Researcher: The starting design is a 68-residue minibinder against a CASTOR ACT domain-containing protein from Sporidiobolaceae.

Target sequence: MATLDLSNPALELSFLPTQLSVIQLAPSRAIPPKLVEAVTSAGPDDFVSITRCPDEISVILATTLLDELYPPTAKEQPVESLGPWVAVKVKGPMDLSLTGILHELSRPLKTASVPIFASSTWNTDYVLIEERHKGAGRAALEEAGWKFAA

Starting design: MLVGREIVDDLTFELYYLEPGEYALRITDKNGNSVRQRLLPDIPPDAKAVEVQFPYDGKEYEVLLRIQ

The two are predicted to dock like this:
Amino acid sequence: MATLDLSNPALELSFLPTQLSVIQLAPSRAIPPKLVEAVTSAGPDDFVSITRCPDEISVILATTLLDELYPPTAKEQPVESLGPWVAVKVKGPMDLSLTGILHELSRPLKTASVPIFASSTWNTDYVLIEERHKGAGRAALEEAGWKFAA
Amino acid sequence: MLVGREIVDDLTFELYYLEPGEYALRITDKNGNSVRQRLLPDIPPDAKAVEVQFPYDGKEYEVLLRIQ
């Protein structure tokens, strides 16, 4: 396909209910056991992602878990945290013929000056936007032809 | 240990002492949400204040956090 058909039901958008934070950990830091448990014991509404890179560990987690693991008095601190975010989920499943999804999501958000944090999974894409931009982000996506679930 | 706090508009800027030369900065909004938490390494041991520049919601905040 040369262009993306936004009437495709697999391209329906929704907001995940959980308030999220994005944090950076130094690459030498141990990953807390509680964070590992969040990945292995996640419920149906949970979103947790741990990405180890050569120069950093990048984590997406519930803001409540961030507050539990890293209160400002904790001996160990993330290098930085950003938030709060809300995740926009593309319904999926993603077919290999569906190309340019992230491009077509990011374009109206860029035009509206809404910064994003993207996370792609096997089955779909998630785009995190800051919670304070939720309304503007939704409006920009709808104006560009995207549909949100009721 | 909290050692500095300033409230500017609807944001609360808090400076926490962790160990010599290391602090944590926490910035919360009016709803209590943490919008930034950051490790501040390499602070001189004799520092009396930390200056924070924080662009947020179209404004450039410049806040001086005195160390008590």
């Amino acid at each position: 396909m040369a262009t993306l058909d936004l009437s495709n039901p697999a391209l329906e958008l929704s907001f995940l209910p959980t308030q999220l934070s994005v944090i950076q950990l130094a690459p030498s830091r141990a990953i807390p056991p509680k964070l590992v448990e969040a990945v292995t014991s996640a419920g149906p509404d949970d979103f947790v992602s741990i990405t180890r890179c050569p120069d950093e560990i990048s984590v997406i987690l519930a803001t409540t878990l961030l507050d539990e693991l890293y209160p400002p008095t904790a001996k160990e601190q993330p290098v930085e945290s950003l938030g709060p975010w809300v995740a926009v989920k593309v319904k999926g499943p993603m077919d290999l013929s569906l190309t340019g999804i992230l491009h077509e999501l990011s374009r109206p958000l860029k035009t509206a000056s809404v910064p994003i944090f993207a996370s792609s999974t096997w089955n779909t894409d998630y785009v995190l936007i800051e919670e304070r931009h939720k309304g503007a982000g939704r409006a920009a996506l709808e104006e560009a032809g995207w549909k949100f679930a009721a | 240990m909290l050692v500095g706090r300033e409230i500017v508009d609807d944001l609360t800027f808090e400076l926490y002492y962790l160990e010599p030369g290391e602090y944590a900065l926490r910035i919360t909004d009016k709803n209590g949400n943490s919008v930034r938490q950051r490790l501040l390494p390499d602070i001189p041991p004799d520092a009396k204040a930390v200056e924070v520049q924080f662009p947020y919601d179209g404004k450039e905040y410049e806040v001086l956090l005195r160390i008590q």

How does it sit?

Modeller: The structures, and the effect of each sequence change, are computed rather than measured. The binder's fourth strand pairs with the target's V79 to L82 strand through the backbones of binder Q37 and L39, while binder R36 and R38 form salt bridges with target E80. Binder Y16, A24 and R26 cover the target loop from P72 to Q77. Binder N33 rests on target P84, and binder Y56 and D57 meet R132 on a target helix.

Researcher: Binder L18, on strand 2, grazes target P72, A74 and Q77. How does L18->F rank against the starting baseline?

Modeller: Far below it in predicted binding. No reliable pose emerges, perhaps because a rigid ring fits poorly beside this loop.

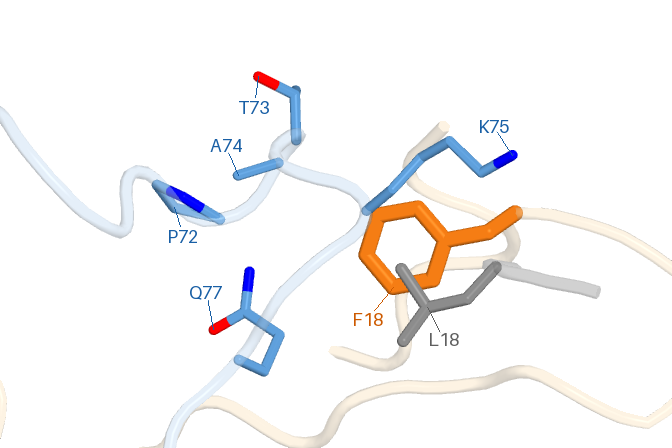
L18->F near target P72, T73, A74 and Q77, with the old side chain gray, the new one orange and target residues blue. These views use one predicted model apiece and draw its polar contacts as dashes; the text counts only contacts that most of the models share.

Researcher: Binder F13, also on strand 2, has no lasting target contact. What happens to binding with F13->V?

Modeller: It is predicted to rise, making this the baseline. V13 stays off the target too, but binder V35 gains a backbone hydrogen bond with target G83, and binder R38 packs against target E80. The effect seems indirect, possibly a resettling of the binder's sheet.

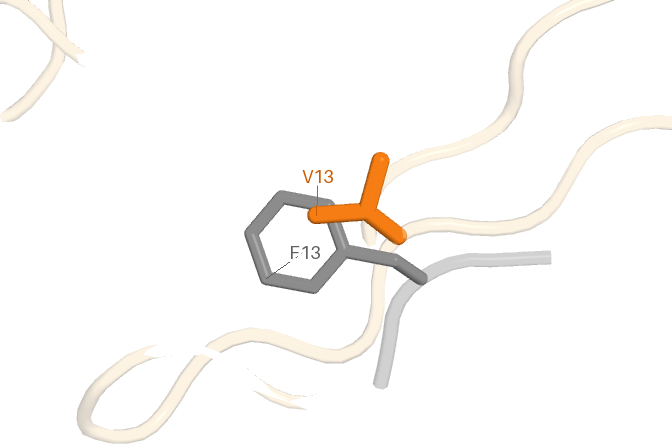
F13->V, with no target residue close enough to draw.

Researcher: Binder Q37 hydrogen-bonds to target Q77 and the Y70 backbone, and its own backbone bonds to target S81. Is Q37->Y a gain?

Modeller: No, a large predicted loss, with no dependable pose. Glutamine's amide both donates and accepts hydrogen bonds, and a bulky tyrosine probably cannot reach the same partners.

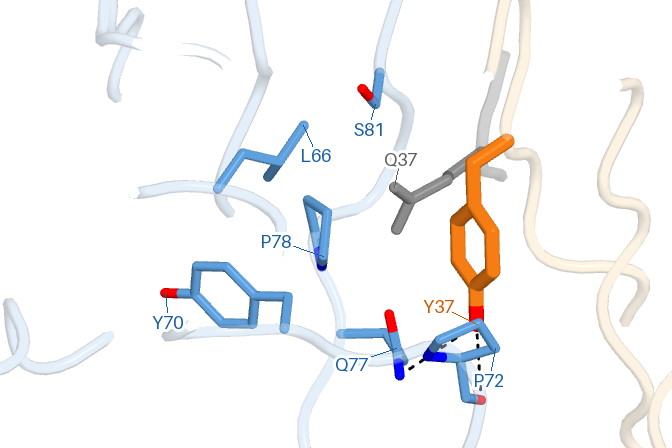
Q37->Y among target Y70, P72, Q77 and S81.

Researcher: Binder L39 packs on target V79 and pairs with its backbone. Where does L39->Y rank?

Modeller: Far above the baseline in the predictions, so it is carried forward. Y39 keeps both contacts and adds packing on target Q77, while binder L18 now meets target T73 and binder Q37 meets target P72. The broad ring plausibly covers more of the junction between loop and strand.

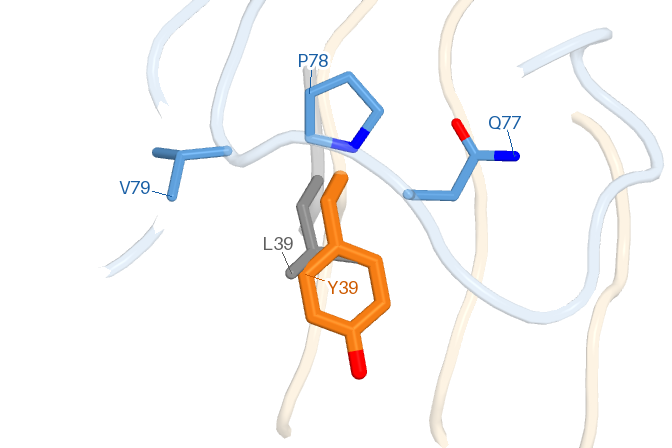
L39->Y beside target Q77, P78 and V79.

Researcher: Binder V35 makes that backbone bond to target G83. What does V35->S do?

Modeller: Predicted binding falls sharply, and the pose becomes uncertain. Serine has the same backbone groups, but valine favors strand geometry more and may hold them in position.

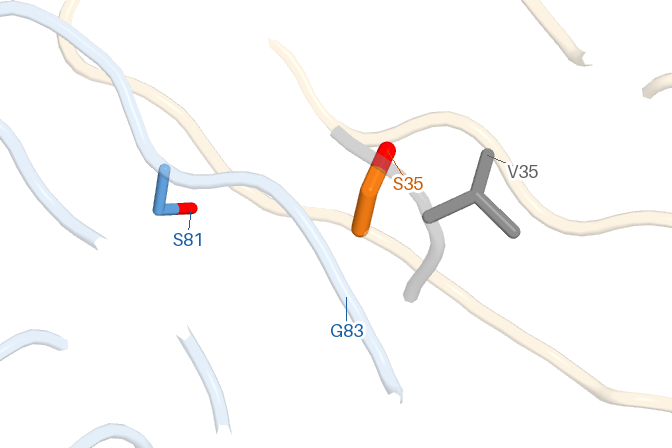
V35->S, laid onto the earlier design's pose, near target S81 and G83.

Researcher: Binder P41, further along strand 4, has no steady target contact. Does P41->K gain binding?

Modeller: No, it is predicted to be neutral, and the baseline stays. The lysine finds no consistent partner either.

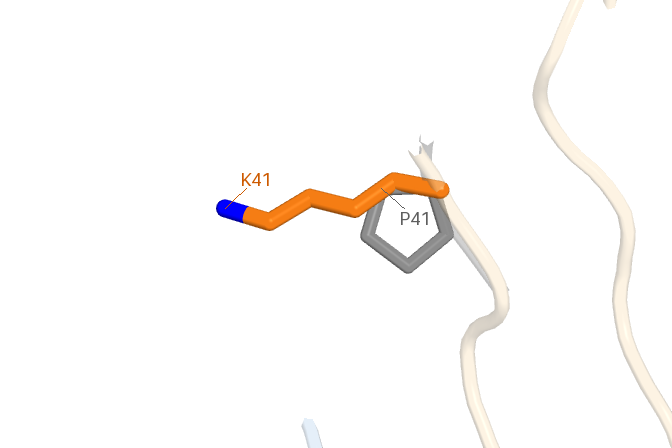
P41->K, with no target residue within drawing range.

Researcher: Binder Y16 lies against target P72 and T73. How does Y16->W compare with the baseline?

Modeller: Its predicted binding is far lower. W16 touches the same pair, but binder L18, Q37 and Y39 lose their packing on target T73, P72 and V79, respectively. In these surroundings, the larger ring may shift the loop against the sheet.

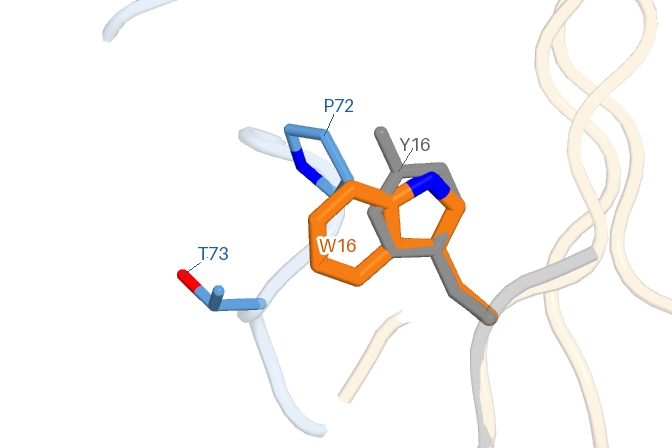
Y16->W beside target P72 and T73.

Researcher: Binder R36 packs on target E80 and L82 and forms a salt bridge with E80. What happens with R36->E?

Modeller: Binding is expected to drop steeply, and no convincing pose remains. Losing the salt bridge and placing a negative charge near target E80 probably both hurt.

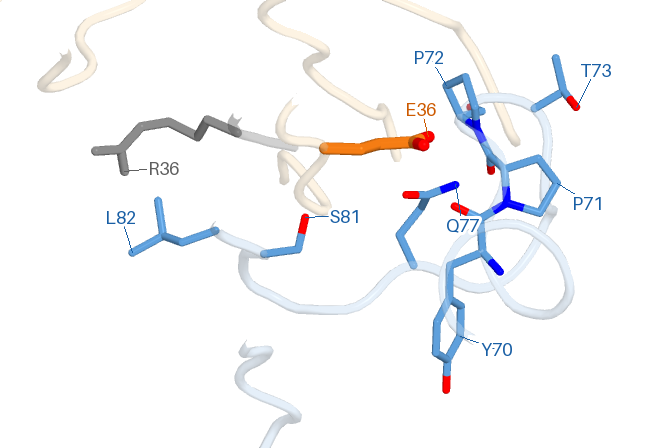
R36->E, laid onto the earlier design's pose, with target Y70, S81 and L82.

Researcher: Binder R26 touches target P72, binder N33 touches target P84, and binder V35 pairs with target G83. Are R26->E, N33->M and V35->A together a gain?

Modeller: No, they bring a heavy predicted loss and an unreliable pose. Removing valine is suspect, given the serine result, but the three effects cannot be separated.

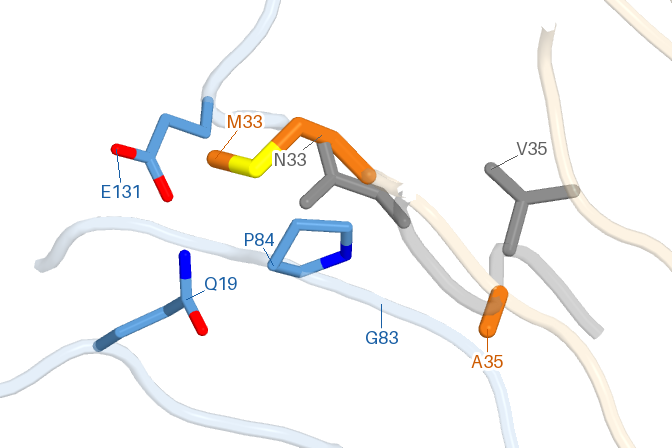
N33->M and V35->A, laid onto the earlier design's pose, near target Q19, G83 and P84.

Researcher: Binder S34, in a loop, only brushes target G83 and P84. Where does S34->V rank?

Modeller: About level in predicted binding, so it is not adopted here. Valine brushes the same residues, suggesting that this side chain contributes little.

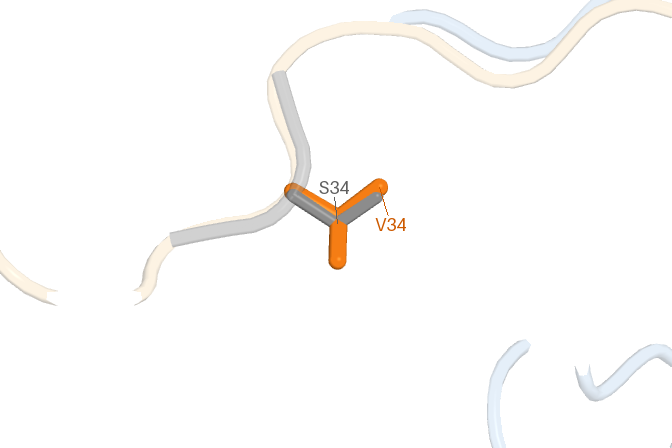
S34->V, with no target residue near enough to show.

Researcher: Back at binder R36, which meets target E80 and L82, what does R36->I do?

Modeller: Modelled binding goes far down, without a trustworthy pose. Isoleucine is uncharged and suits strands, so repulsion alone cannot explain both results here. Arginine's reach and positive charge appear to matter.

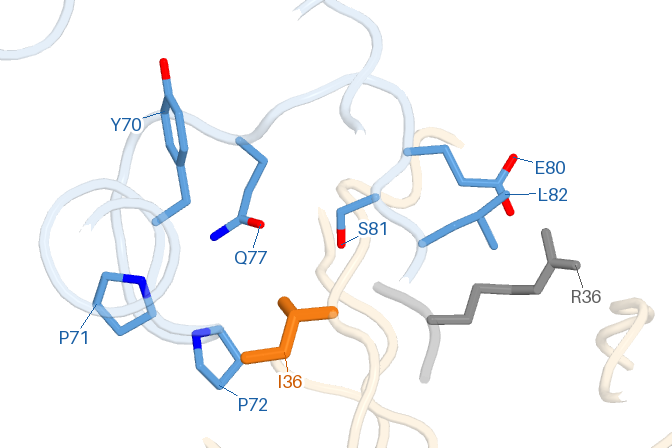
R36->I, laid onto the earlier design's pose, near target E80, S81 and L82.

Researcher: Binder L18 packs on target T73, binder N33 packs on target P84, and binder A49 has no regular contact. Do L18->I, N33->G and A49->P improve binding?

Modeller: No, the prediction is much worse. I18 shifts to target K75 and Q77, G33 only skims target G83, P84 and R132, and P49 stays off the target. Altered packing or a proline disturbing binder strand 5 could be responsible, but neither is isolated.

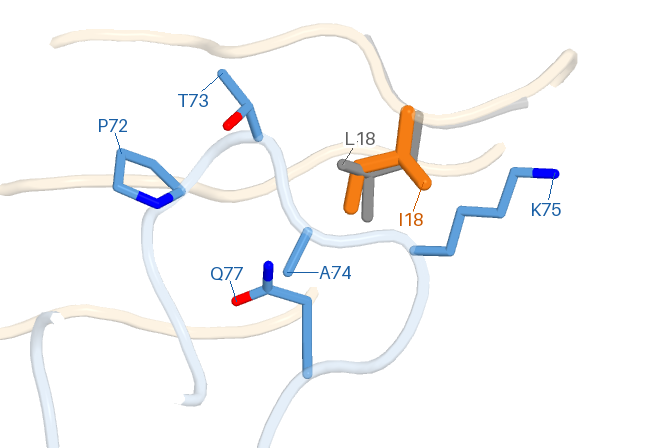
L18->I beside target T73, K75 and Q77.

Researcher: Binder Y39 sits on target Q77 and V79. Binder Y56 and D57 pack on target R132, with D57 forming a salt bridge. How do Y39->S, Y56->F and D57->G rank together?

Modeller: Far below the baseline in the predictions, with no settled pose. A ring, a hydroxyl and a negative charge disappear from two patches at once, so their individual costs are unknown.

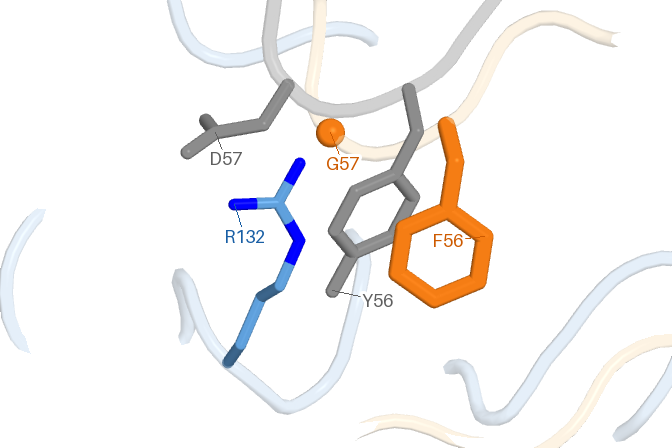
Y56->F and D57->G, laid onto the earlier design's pose, beside target R132.

Researcher: Binder Y16 and L18 cover target P72 and T73, while binder R36 engages target E80 and L82. What happens with Y16->M, L18->I and R36->Q?

Modeller: Predicted binding falls a long way, and the pose is unresolved. This fits the other R36 replacements, though the strand 2 mutations may contribute too.

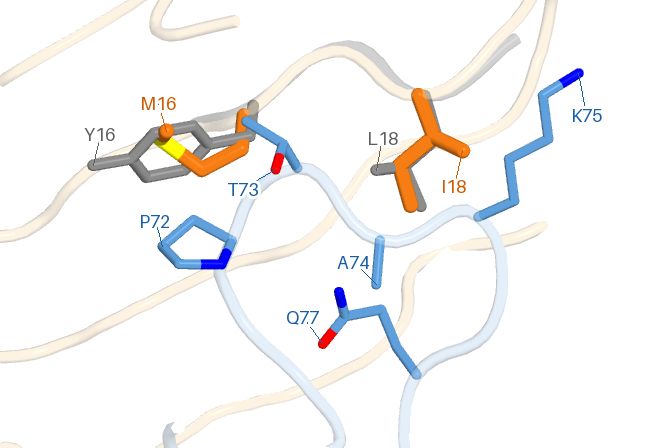
Y16->M and L18->I near target P72, T73 and Q77.

Researcher: Is Y16->A, at the binder position covering target P72 and T73, a gain?

Modeller: No, it is a large predicted loss. Alanine hardly reaches target P72, and binder Q37 stops packing there as well. Aromatic rings stack well on proline, and a methyl group is probably too small to substitute.

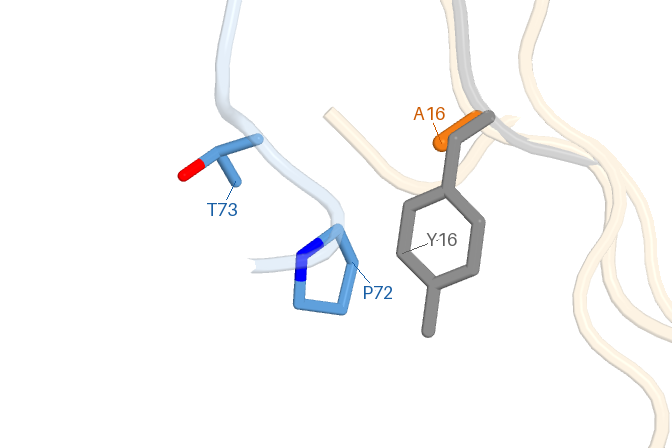
Y16->A beside target P72 and T73.

Researcher: Binder Y56 lies against target R132. Where does Y56->W rank?

Modeller: Roughly level in predicted binding, leaving the baseline unchanged. W56 still packs on R132, although binder D57 loses its packing there and binder Y39 loses its packing on target V79. Either ring can plausibly lie against the arginine's flat, charged end.

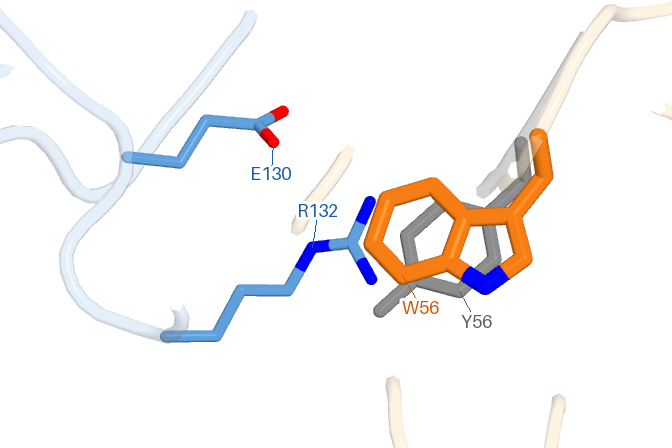
Y56->W near target E130 and R132.

Researcher: Binder Y16 packs on target P72 and T73, binder A24 packs on target Q77, and binder S34 grazes target G83 and P84. What happens with Y16->W, A24->V and S34->V together?

Modeller: Binding is predicted to go up, and all three enter the baseline. W16 and V34 keep the old contacts, while V24 reaches target P72 as well as Q77. Binder Q37 and Y39 lose their packing on target P72 and V79.

Alone, Y16->W is strongly unfavorable and S34->V is neutral. Valine at 24 may supply packing that accommodates the tryptophan, but A24->V has no variant of its own, so the credit belongs to the combination.

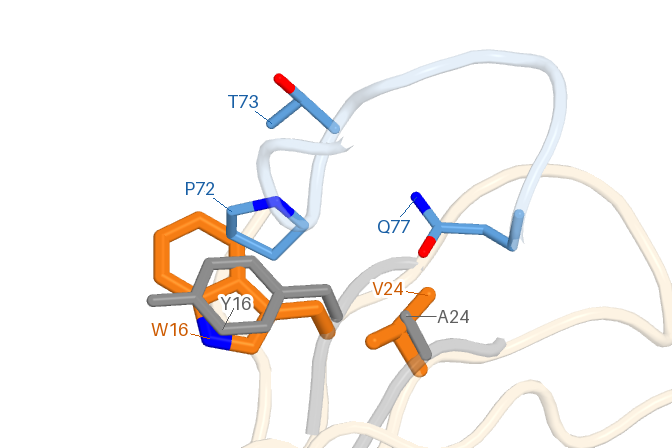
Y16->W and A24->V against target P72, T73 and Q77.

Researcher: Binder V35 still pairs with target G83. Is V35->S a gain on this baseline?

Modeller: No, it is again a large predicted loss with no dependable pose. The apparent need for a strand-favoring residue persists, even with a valine next door.

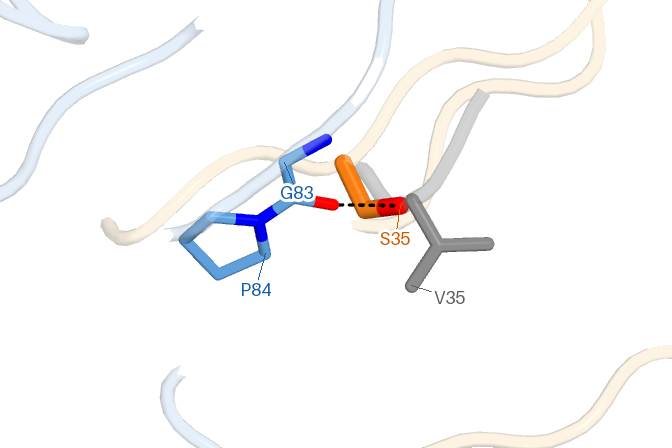
V35->S near target G83 and P84.

Researcher: Binder D46 is in a loop with no steady target contact. How does D46->K rank?

Modeller: About level in the predictions, and it is not kept. Lysine makes no lasting contact either, which probably explains why reversing the charge matters little.

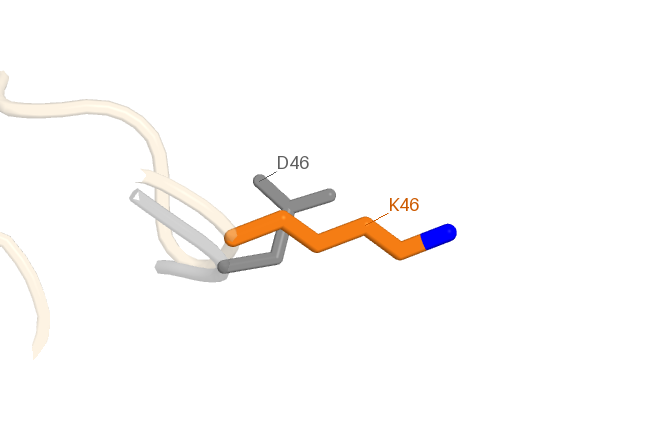
D46->K, with no target residue close enough to draw.

Researcher: Which design is best overall?

Modeller: The one carrying F13->V, Y16->W, A24->V, S34->V and L39->Y. Its predicted binding is far better than the starting design's, and its modelled interface is confident.

Final design: MLVGREIVDDLTVELWYLEPGEYVLRITDKNGNVVRQRYLPDIPPDAKAVEVQFPYDGKEYEVLLRIQ

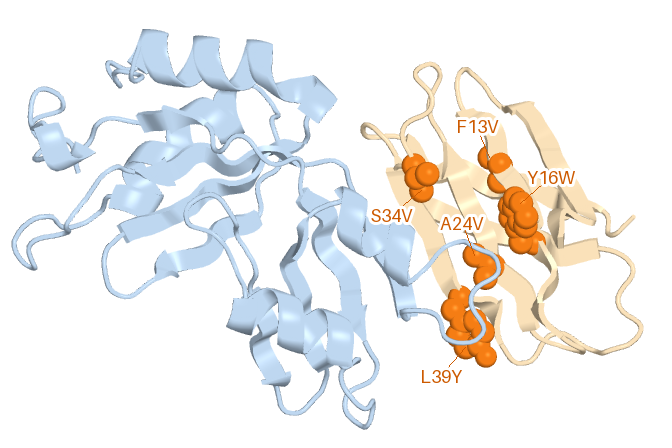
The whole final complex, with the target pale blue, the binder pale orange and side chains that differ from the start as orange spheres.

Researcher: What does this target want from a binder?

Modeller: The predictions favor a strand paired along target V79 to G83. On the binder, that means strand-forming valine at 35, arginines at 36 and 38 for target E80, glutamine at 37 for hydrogen bonds to target Y70 and Q77, and tyrosine at 39 against target Q77.

Over the target's P72 loop, they favor an aromatic at binder 16 that fits its neighbors: tyrosine, or tryptophan when accompanied by valines at 24 and 34. Binder L18 and R26 complete that patch. Target R132 is met by an aromatic at binder 56 and aspartate at 57, although the aspartate is not tested alone. Away from the interface, valine is preferred to phenylalanine at binder 13, while 41 and 46 tolerate lysine.

The predictions argue against replacing binder R36, or placing serine at 35, tyrosine at 37, phenylalanine at 18, or alanine or an unaccompanied tryptophan at 16.